Side-chain replacements in a minibinder against ribonuclease P protein

The target was the ribonuclease P protein component from the Parcubacteria group.

Target sequence: MFPRRFRIRREREIRDVFQKAKKYNTPPVTLWVVWKNTGPLRVAVLCSRKVDKRAVVRNKVKRRIREALRAIGKVHALHAEIIVSAKSTAKTVPTSEFKEIILHVLNLS

Starting binder: MSKEKMKDLIEIVKDFIGAGDNPEREKAFLELGKKNPDLFEKFVMYYLSNMIAAESEEEYDYYFNRMADSLINSPDEDERKLGELIKRFNQ

Predicted structure:
């Protein structure tokens, strides 16, 4: 589970992301990124039933993406709000590949 | 809100509810968004926030179903149509 202080939770925060974010579309995920000058990395991961109707599968996808974001946040001083939306092909993607994709999108590789 | 950002909002709602998986569902969804573009902003701002904050899949499904039921019972015709589309897509 991602700690509460690192999650996007408030309507205002969600509004800010969708109004200000840059959208990055990749085969397994879409990223919505708002860069900040200061403050912590805040994240949300969306994996709707369109990806898989089984909750076990969706939870696994969300966990892999969160693990990738957590690993990146431990190494890089990110001041950002990021929403990651999973696509159908995300089901077969391991954490290491999500990490590579996200590093590339964020220009950290 | 810019025209490009409105298109992005429509895409996130479409992806979220799975409208693009079926041509009939996509057509109905896009026609509704064309008729009432503010509806999708309201959907993101007022309905998705609880689901984004959900700590478990059970909590997510709970808020999803409550949102769908609230839309279906709305006095706004377009909200009712969106709620019906959401329920049909999950069948």
């Amino acid at each position: 589970m991602f700690p509460r202080r690192f999650r996007i939770r408030r309507e205002r925060e969600i509004r800010d992301v969708f109004q200000k974010a840059k959208k990055y579309n990749t085969p397994p995920v879409t990223l919505w990124v708002v860069w900040k000058n200061t403050g912590p990395l805040r994240v949300a991961v969306l994996c709707s039933r369109k990806v898989d109707k089984r909750a076990v599968v969706r939870n696994k996808v969300k966990r892999r993406i969160r693990e990738a974001l957590r690993a990146i946040g431990k190494v890089h001083a990110l001041h950002a709000e990021i929403i990651v939306s999973a696509k159908s092909t995300a089901k077969t993607v391991p954490t290491s590949e999500f990490k590579e994709i996200i590093l590339h999108v964020l220009n950290l590789s | 809100m810019s025209k490009e950002k409105m298109k992005d909002l429509i895409e996130i709602v479409k992806d979220f509810i799975g409208a693009g998986d079926n041509p009939e569902r996509e057509k109905a969804f896009l026609e509704l968004g064309k008729k009432n573009p503010d509806l999708f902003e309201k959907f993101v701002m007022y309905y998705l926030s609880n689901m984004i904050a959900a700590e478990s899949e059970e909590e997510y499904d709970y808020y999803f179903n409550r949102m769908a039921d609230s839309l279906i019972n709305s006095p706004d015709e377009d909200e009712r149509k969106l709620g019906e589309l959401i329920k049909r897509f999950n069948q």

All structures and binding outcomes here were computed, with no affinity measurements behind them.

The first variant was D15I + Y46F. Binder D15 had formed a salt bridge with target K50 and backbone hydrogen bonds to S48 and K50, while binder Y46 grazed target E11. The pair was predicted to impair binding, and no reliable pose emerged. Losing the acid beside K50 may have mattered, but the replacements were not tested separately.

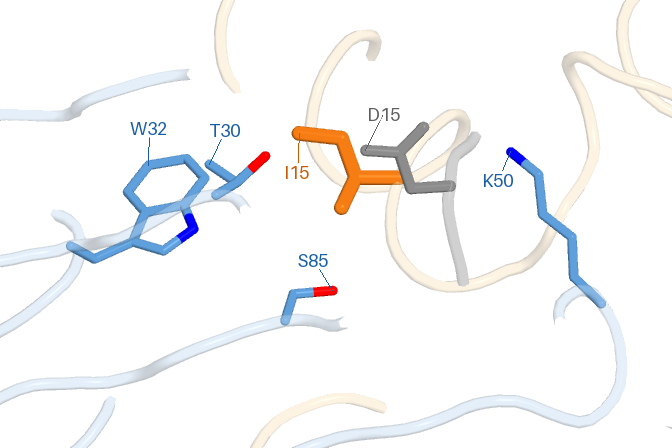
D15I near target W32 and K50, with the old side chain gray, the new one orange and target residues blue. Throughout, dashed lines are the polar contacts of just the one model drawn; some don't hold up in repeat predictions, and the text doesn't count them.

M45E changed a third-helix methionine that rested on target R15. Predicted binding was impaired, leaving the placement uncertain. Although glutamate can pair with arginine, this spot probably favored a nonpolar side chain.

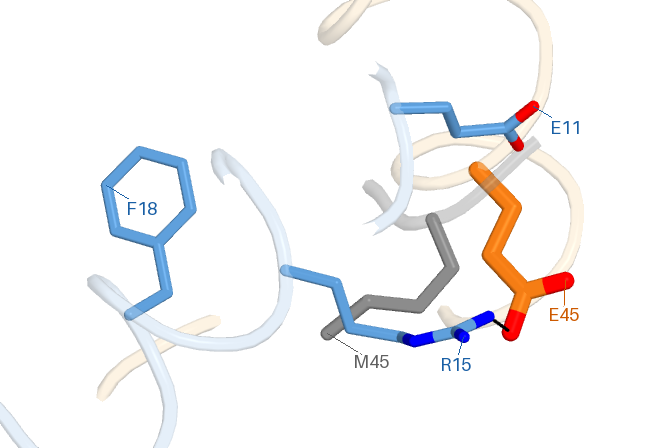
M45E beside target E11, R15 and F18.

In G20M + S49T, binder G20 had no lasting target contact and binder S49 lay against target I14. This was predicted to improve binding and became the parent sequence. T49 touched target E11 as well as I14, M20 found no steady partner, and binder E41 gained a salt bridge to target R15. Threonine's extra methyl group may have tightened the packing, though neither replacement can be credited alone.

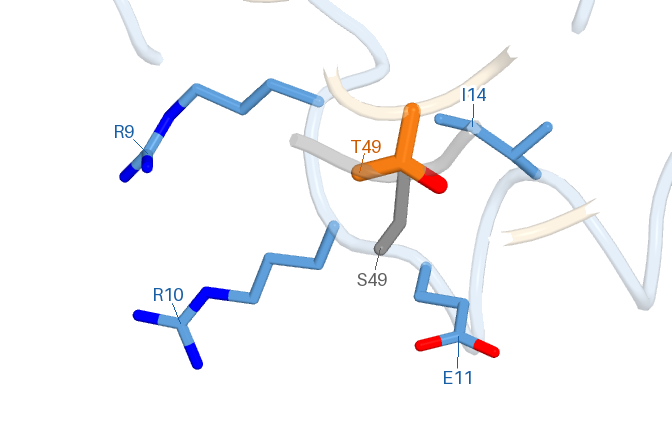
S49T near target R9, E11 and I14.

M45F revisited the methionine, which now touched target E11, I14 and R15. Predicted binding was essentially unchanged, so methionine stayed. Phenylalanine kept those contacts and reached target F18, suggesting that hydrophobic character mattered more here than exact shape.

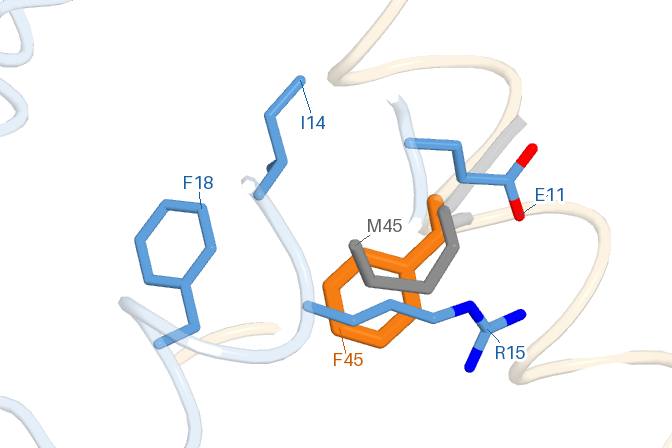
M45F with target E11, I14, R15 and F18.

Binder I52, nestled against target I14, A44 and L46, was the site of I52W. The model predicted greatly impaired binding and gave no dependable complex. The indole ring was probably too large for this hydrophobic patch.

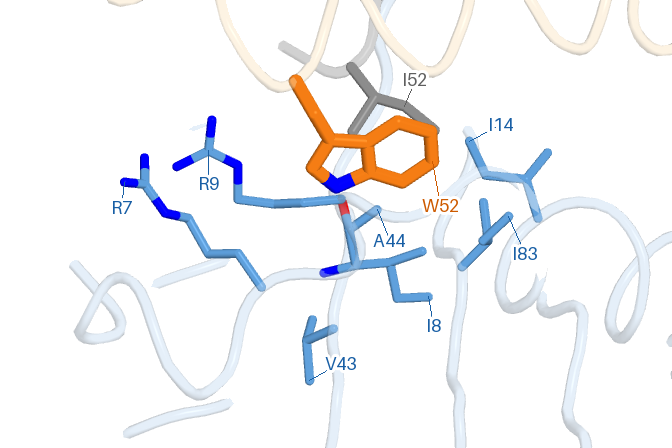
I52W among target I8, I14, A44 and I83.

One helical turn away, L48W replaced a leucine lying on target F18 and L46. This was predicted to impair binding severely. With no trustworthy pose to inspect, crowding was only a plausible explanation.

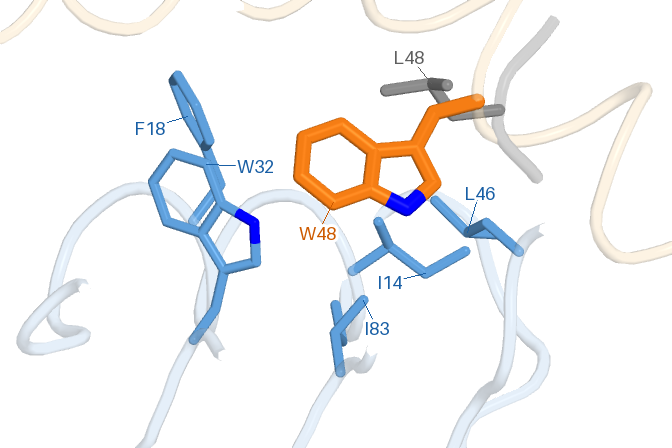
L48W near target I14, F18, W32 and L46.

M20Y + L48T changed the same leucine along with binder M20, which lacked a steady partner. The combination was predicted to impair binding, and docking became uncertain. Shorter, more polar threonine may have covered target F18 and L46 poorly, although the tyrosine could have contributed.

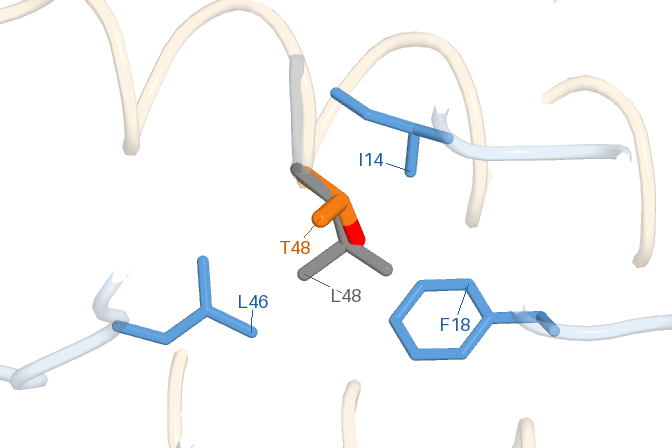
L48T beside target I14, F18 and L46.

Next came D21E + E57Q. Binder D21 had no regular contact, whereas binder E57 formed salt bridges with target R49 and R58 and touched A55. Binding was predicted to be impaired. Neither new residue held on to the target, the pose shifted, and binder D8 lost its salt bridge to target K23. Neutralizing an acid between arginines was the likelier cause, though it was not isolated.

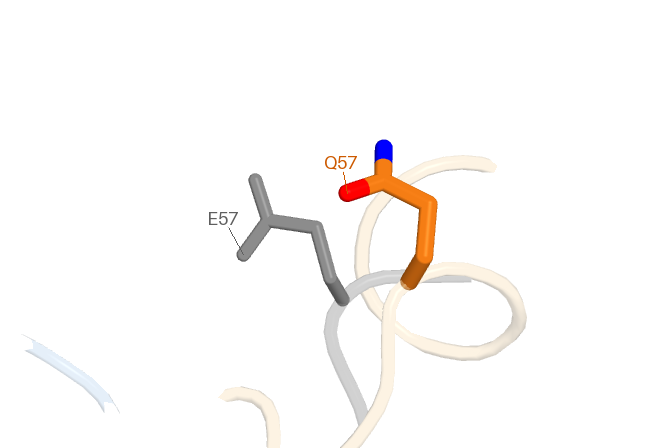
E57Q, with the old binder overlaid on the new pose and no target residue close enough to draw.

E55D shortened a binder loop residue that paired with target R7. It made no real difference to predicted binding and was not kept. Aspartate lost the salt bridge and only brushed target N59, so that pairing seemed dispensable in this parent sequence.

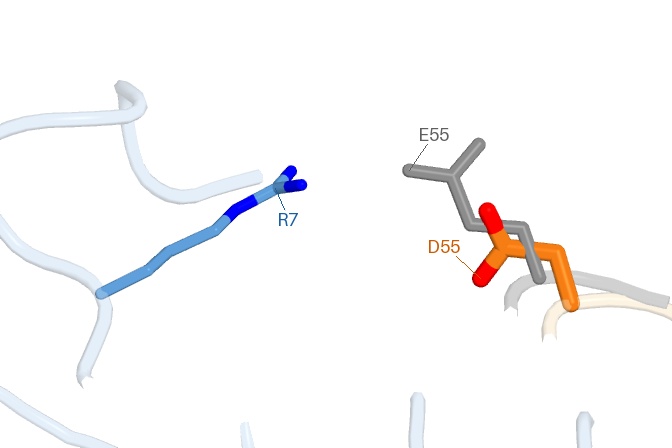
E55D near target R7.

N90Q lengthened a residue in the binder's last helix that made no consistent target contact. Predicted binding improved, and this variant became the parent sequence. Glutamine had no steady partner either, so the contacts did not explain the gain.

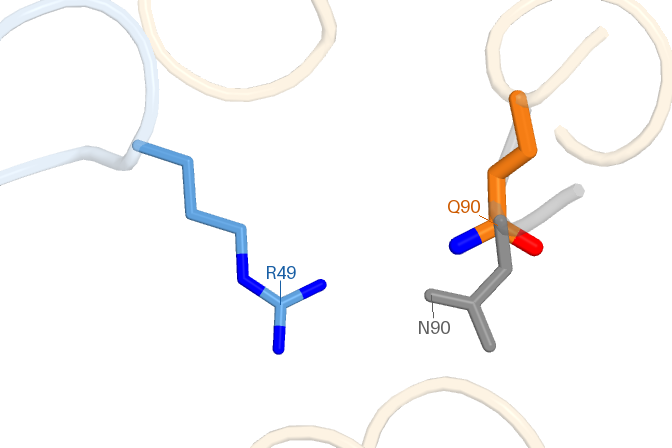
N90Q and target R49.

L48F put an aromatic ring in place of the leucine resting on target F18. It was predicted to impair binding sharply, with no well-defined complex. As with tryptophan, the ring may not have fitted.

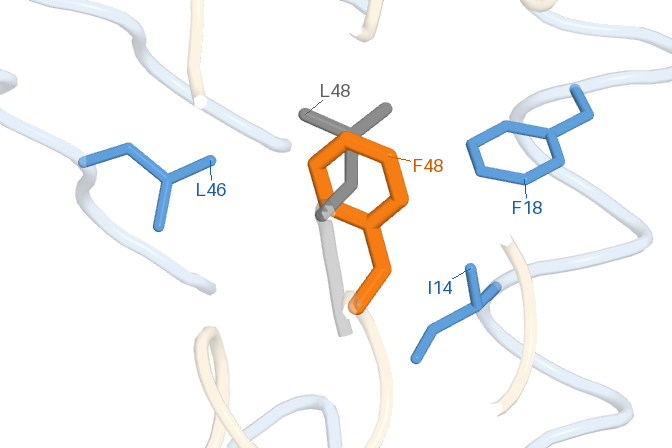
L48F with target I14, F18 and L46.

L48M offered target F18 a flexible, unbranched side chain instead of that leucine. Here too, predicted binding was greatly impaired and the pose unresolved. Since methionine is close to leucine in size, the position seemed to need leucine's particular shape, whether for the interface or for the binder's own fold.

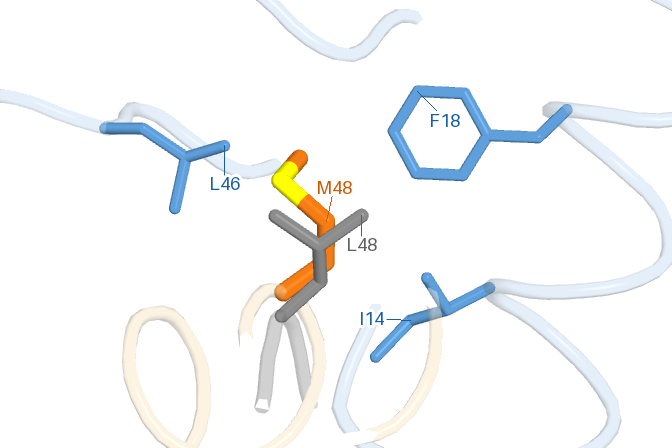
L48M near target I14, F18 and L46.

In K5H + D61V, binder K5 had hydrogen-bonded to the backbone of target A21, and binder D61 had paired with target R49. The variant was predicted to impair binding. H5 leaned on target Q19, while V61 made no lasting contact. Both polar interactions were gone, and either loss could have been responsible.

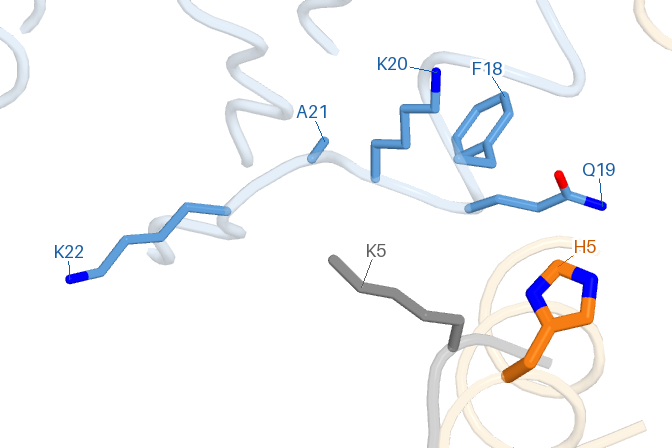
K5H alongside target F18, Q19 and A21.

D8W replaced a first-helix aspartate that lay against target W32 and formed a salt bridge with K23. The prediction was for heavily impaired binding. Tryptophan settled on target F18 and Q19 in a shifted pose, and binder M1, K5 and L9 lost contacts. Trading a small acid for a bulky ring probably displaced this end of the helix.

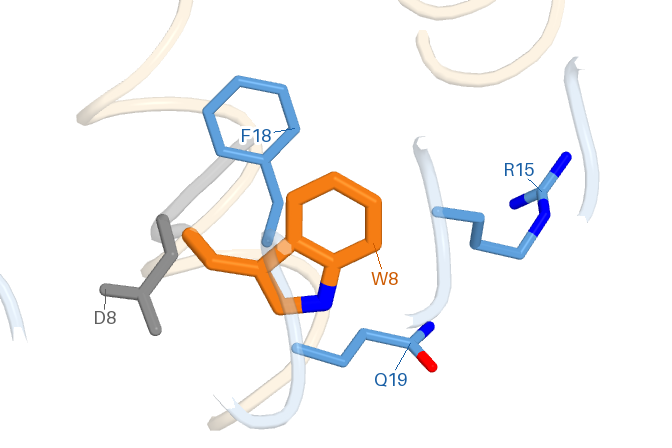
D8W near target R15, F18 and Q19, with the old binder overlaid on the new pose.

F16D changed a phenylalanine that lay along target L46, C47 and S48. It was predicted to improve binding greatly and became the parent sequence. D16 made a backbone hydrogen bond with target S48, hydrogen-bonded to the backbone of R49 and formed a salt bridge with that arginine. Binder M20 now touched target R49 and binder D21 paired with target K53, although binder D61 lost its link to R49. A short acid apparently suited this basic loop, with its available backbone groups, better than a ring did.

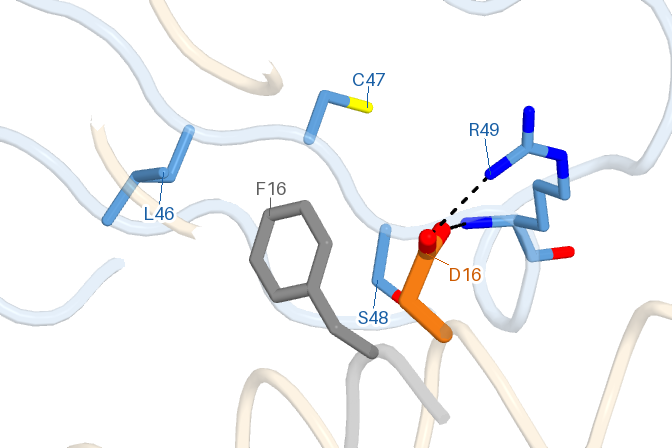
F16D beside target L46, C47, S48 and R49.

By this point binder K5 hydrogen-bonded to the backbone of target F18, Q19 and A21 and touched W32. K5M left predicted binding about level, and lysine was retained. Methionine lay against target F18 and W32, so nonpolar packing may have made up for the lost hydrogen bonds.

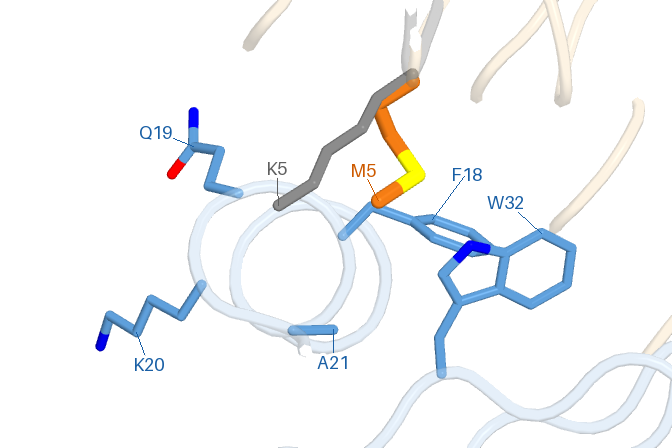
K5M near target F18, Q19, A21 and W32.

K14L + S70I changed two binder residues without steady target contacts. Together they were predicted to impair binding severely. Neither new side chain engaged the target, yet the pose moved, and binder M51 and E55 lost backbone hydrogen bonds to target K62 and N59, respectively. The cause was unclear, though an effect on the binder's own structure was possible.

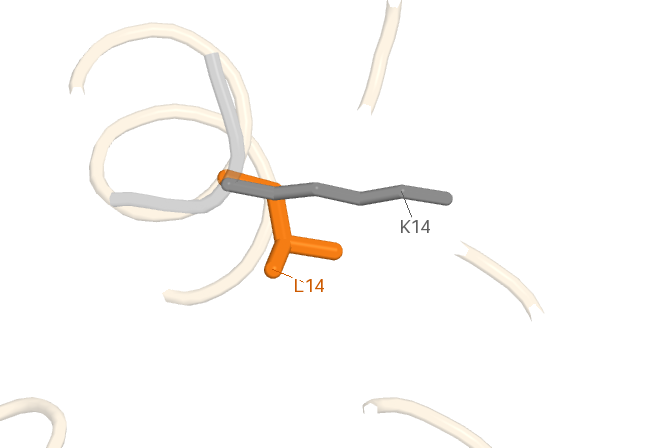
K14L, with no target residue close enough to draw.

D16V replaced the aspartate that engaged target S48 and R49. Predicted binding was greatly impaired. Valine kept the backbone hydrogen bond to S48 and touched target L46, but lost R49 as the pose shifted. Together with the phenylalanine comparison, this suggested that the carboxylate mattered more than simply being small.

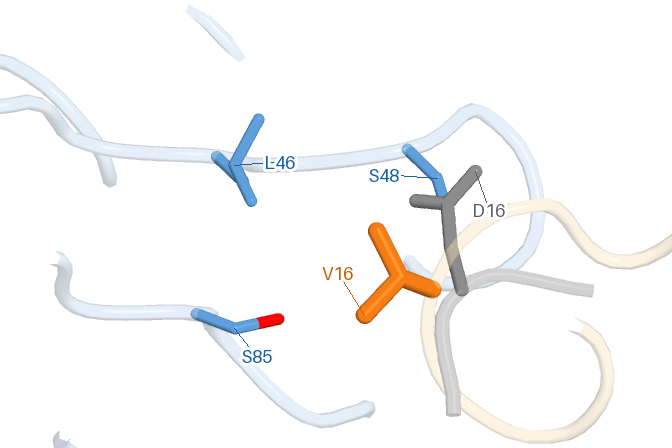
D16V near target L46, S48 and S85, with the old binder overlaid on the new pose.

In D15E + G18E, binder D15 had formed a salt bridge with target K50, and binder G18 had no steady contact. Predicted binding hardly moved, and neither replacement was kept. E15 preserved the salt bridge while E18 found no partner, suggesting that either acid could serve at position 15.

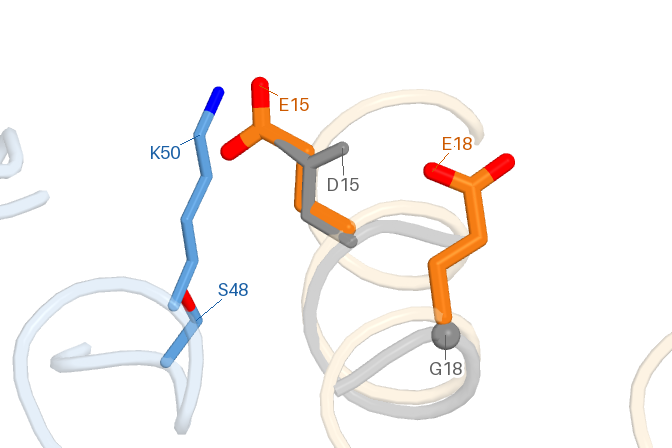
D15E + G18E near target S48 and K50.

The best design carried F16D + G20M + S49T + N90Q. It had a confidently modelled interface and was predicted to bind far better than the starting binder.

Final binder: MSKEKMKDLIEIVKDDIGAMDNPEREKAFLELGKKNPDLFEKFVMYYLTNMIAAESEEEYDYYFNRMADSLINSPDEDERKLGELIKRFQQ

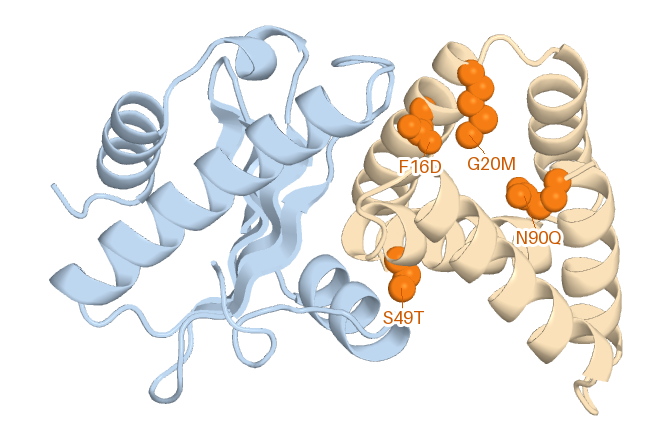
The final complex, with the target pale blue, the binder pale orange and side chains that differ from the start as orange spheres.

Overall, the predictions favored a closely fitted hydrophobic center bordered by acids. Against target I14, F18, A44 and L46, they favored leucine at binder position 48, isoleucine at 52, and methionine or phenylalanine at 45. Threonine at 49 also packed there, though it was only tested with G20M. For the target's basic residues, they favored aspartate at binder position 16 facing R49, aspartate at 8 facing K23 and, on evidence from paired replacements, an acid at 15 facing K50 and glutamate at 57 facing R49 and R58. Position 5 accepted lysine or methionine, and 55 either acid.

The predictions argued against tryptophan at binder positions 8 and 52, every tested alternative to L48, an acid at 45 and hydrophobic residues at 16. They also called for care away from the interface, where replacements changed predicted binding in both directions.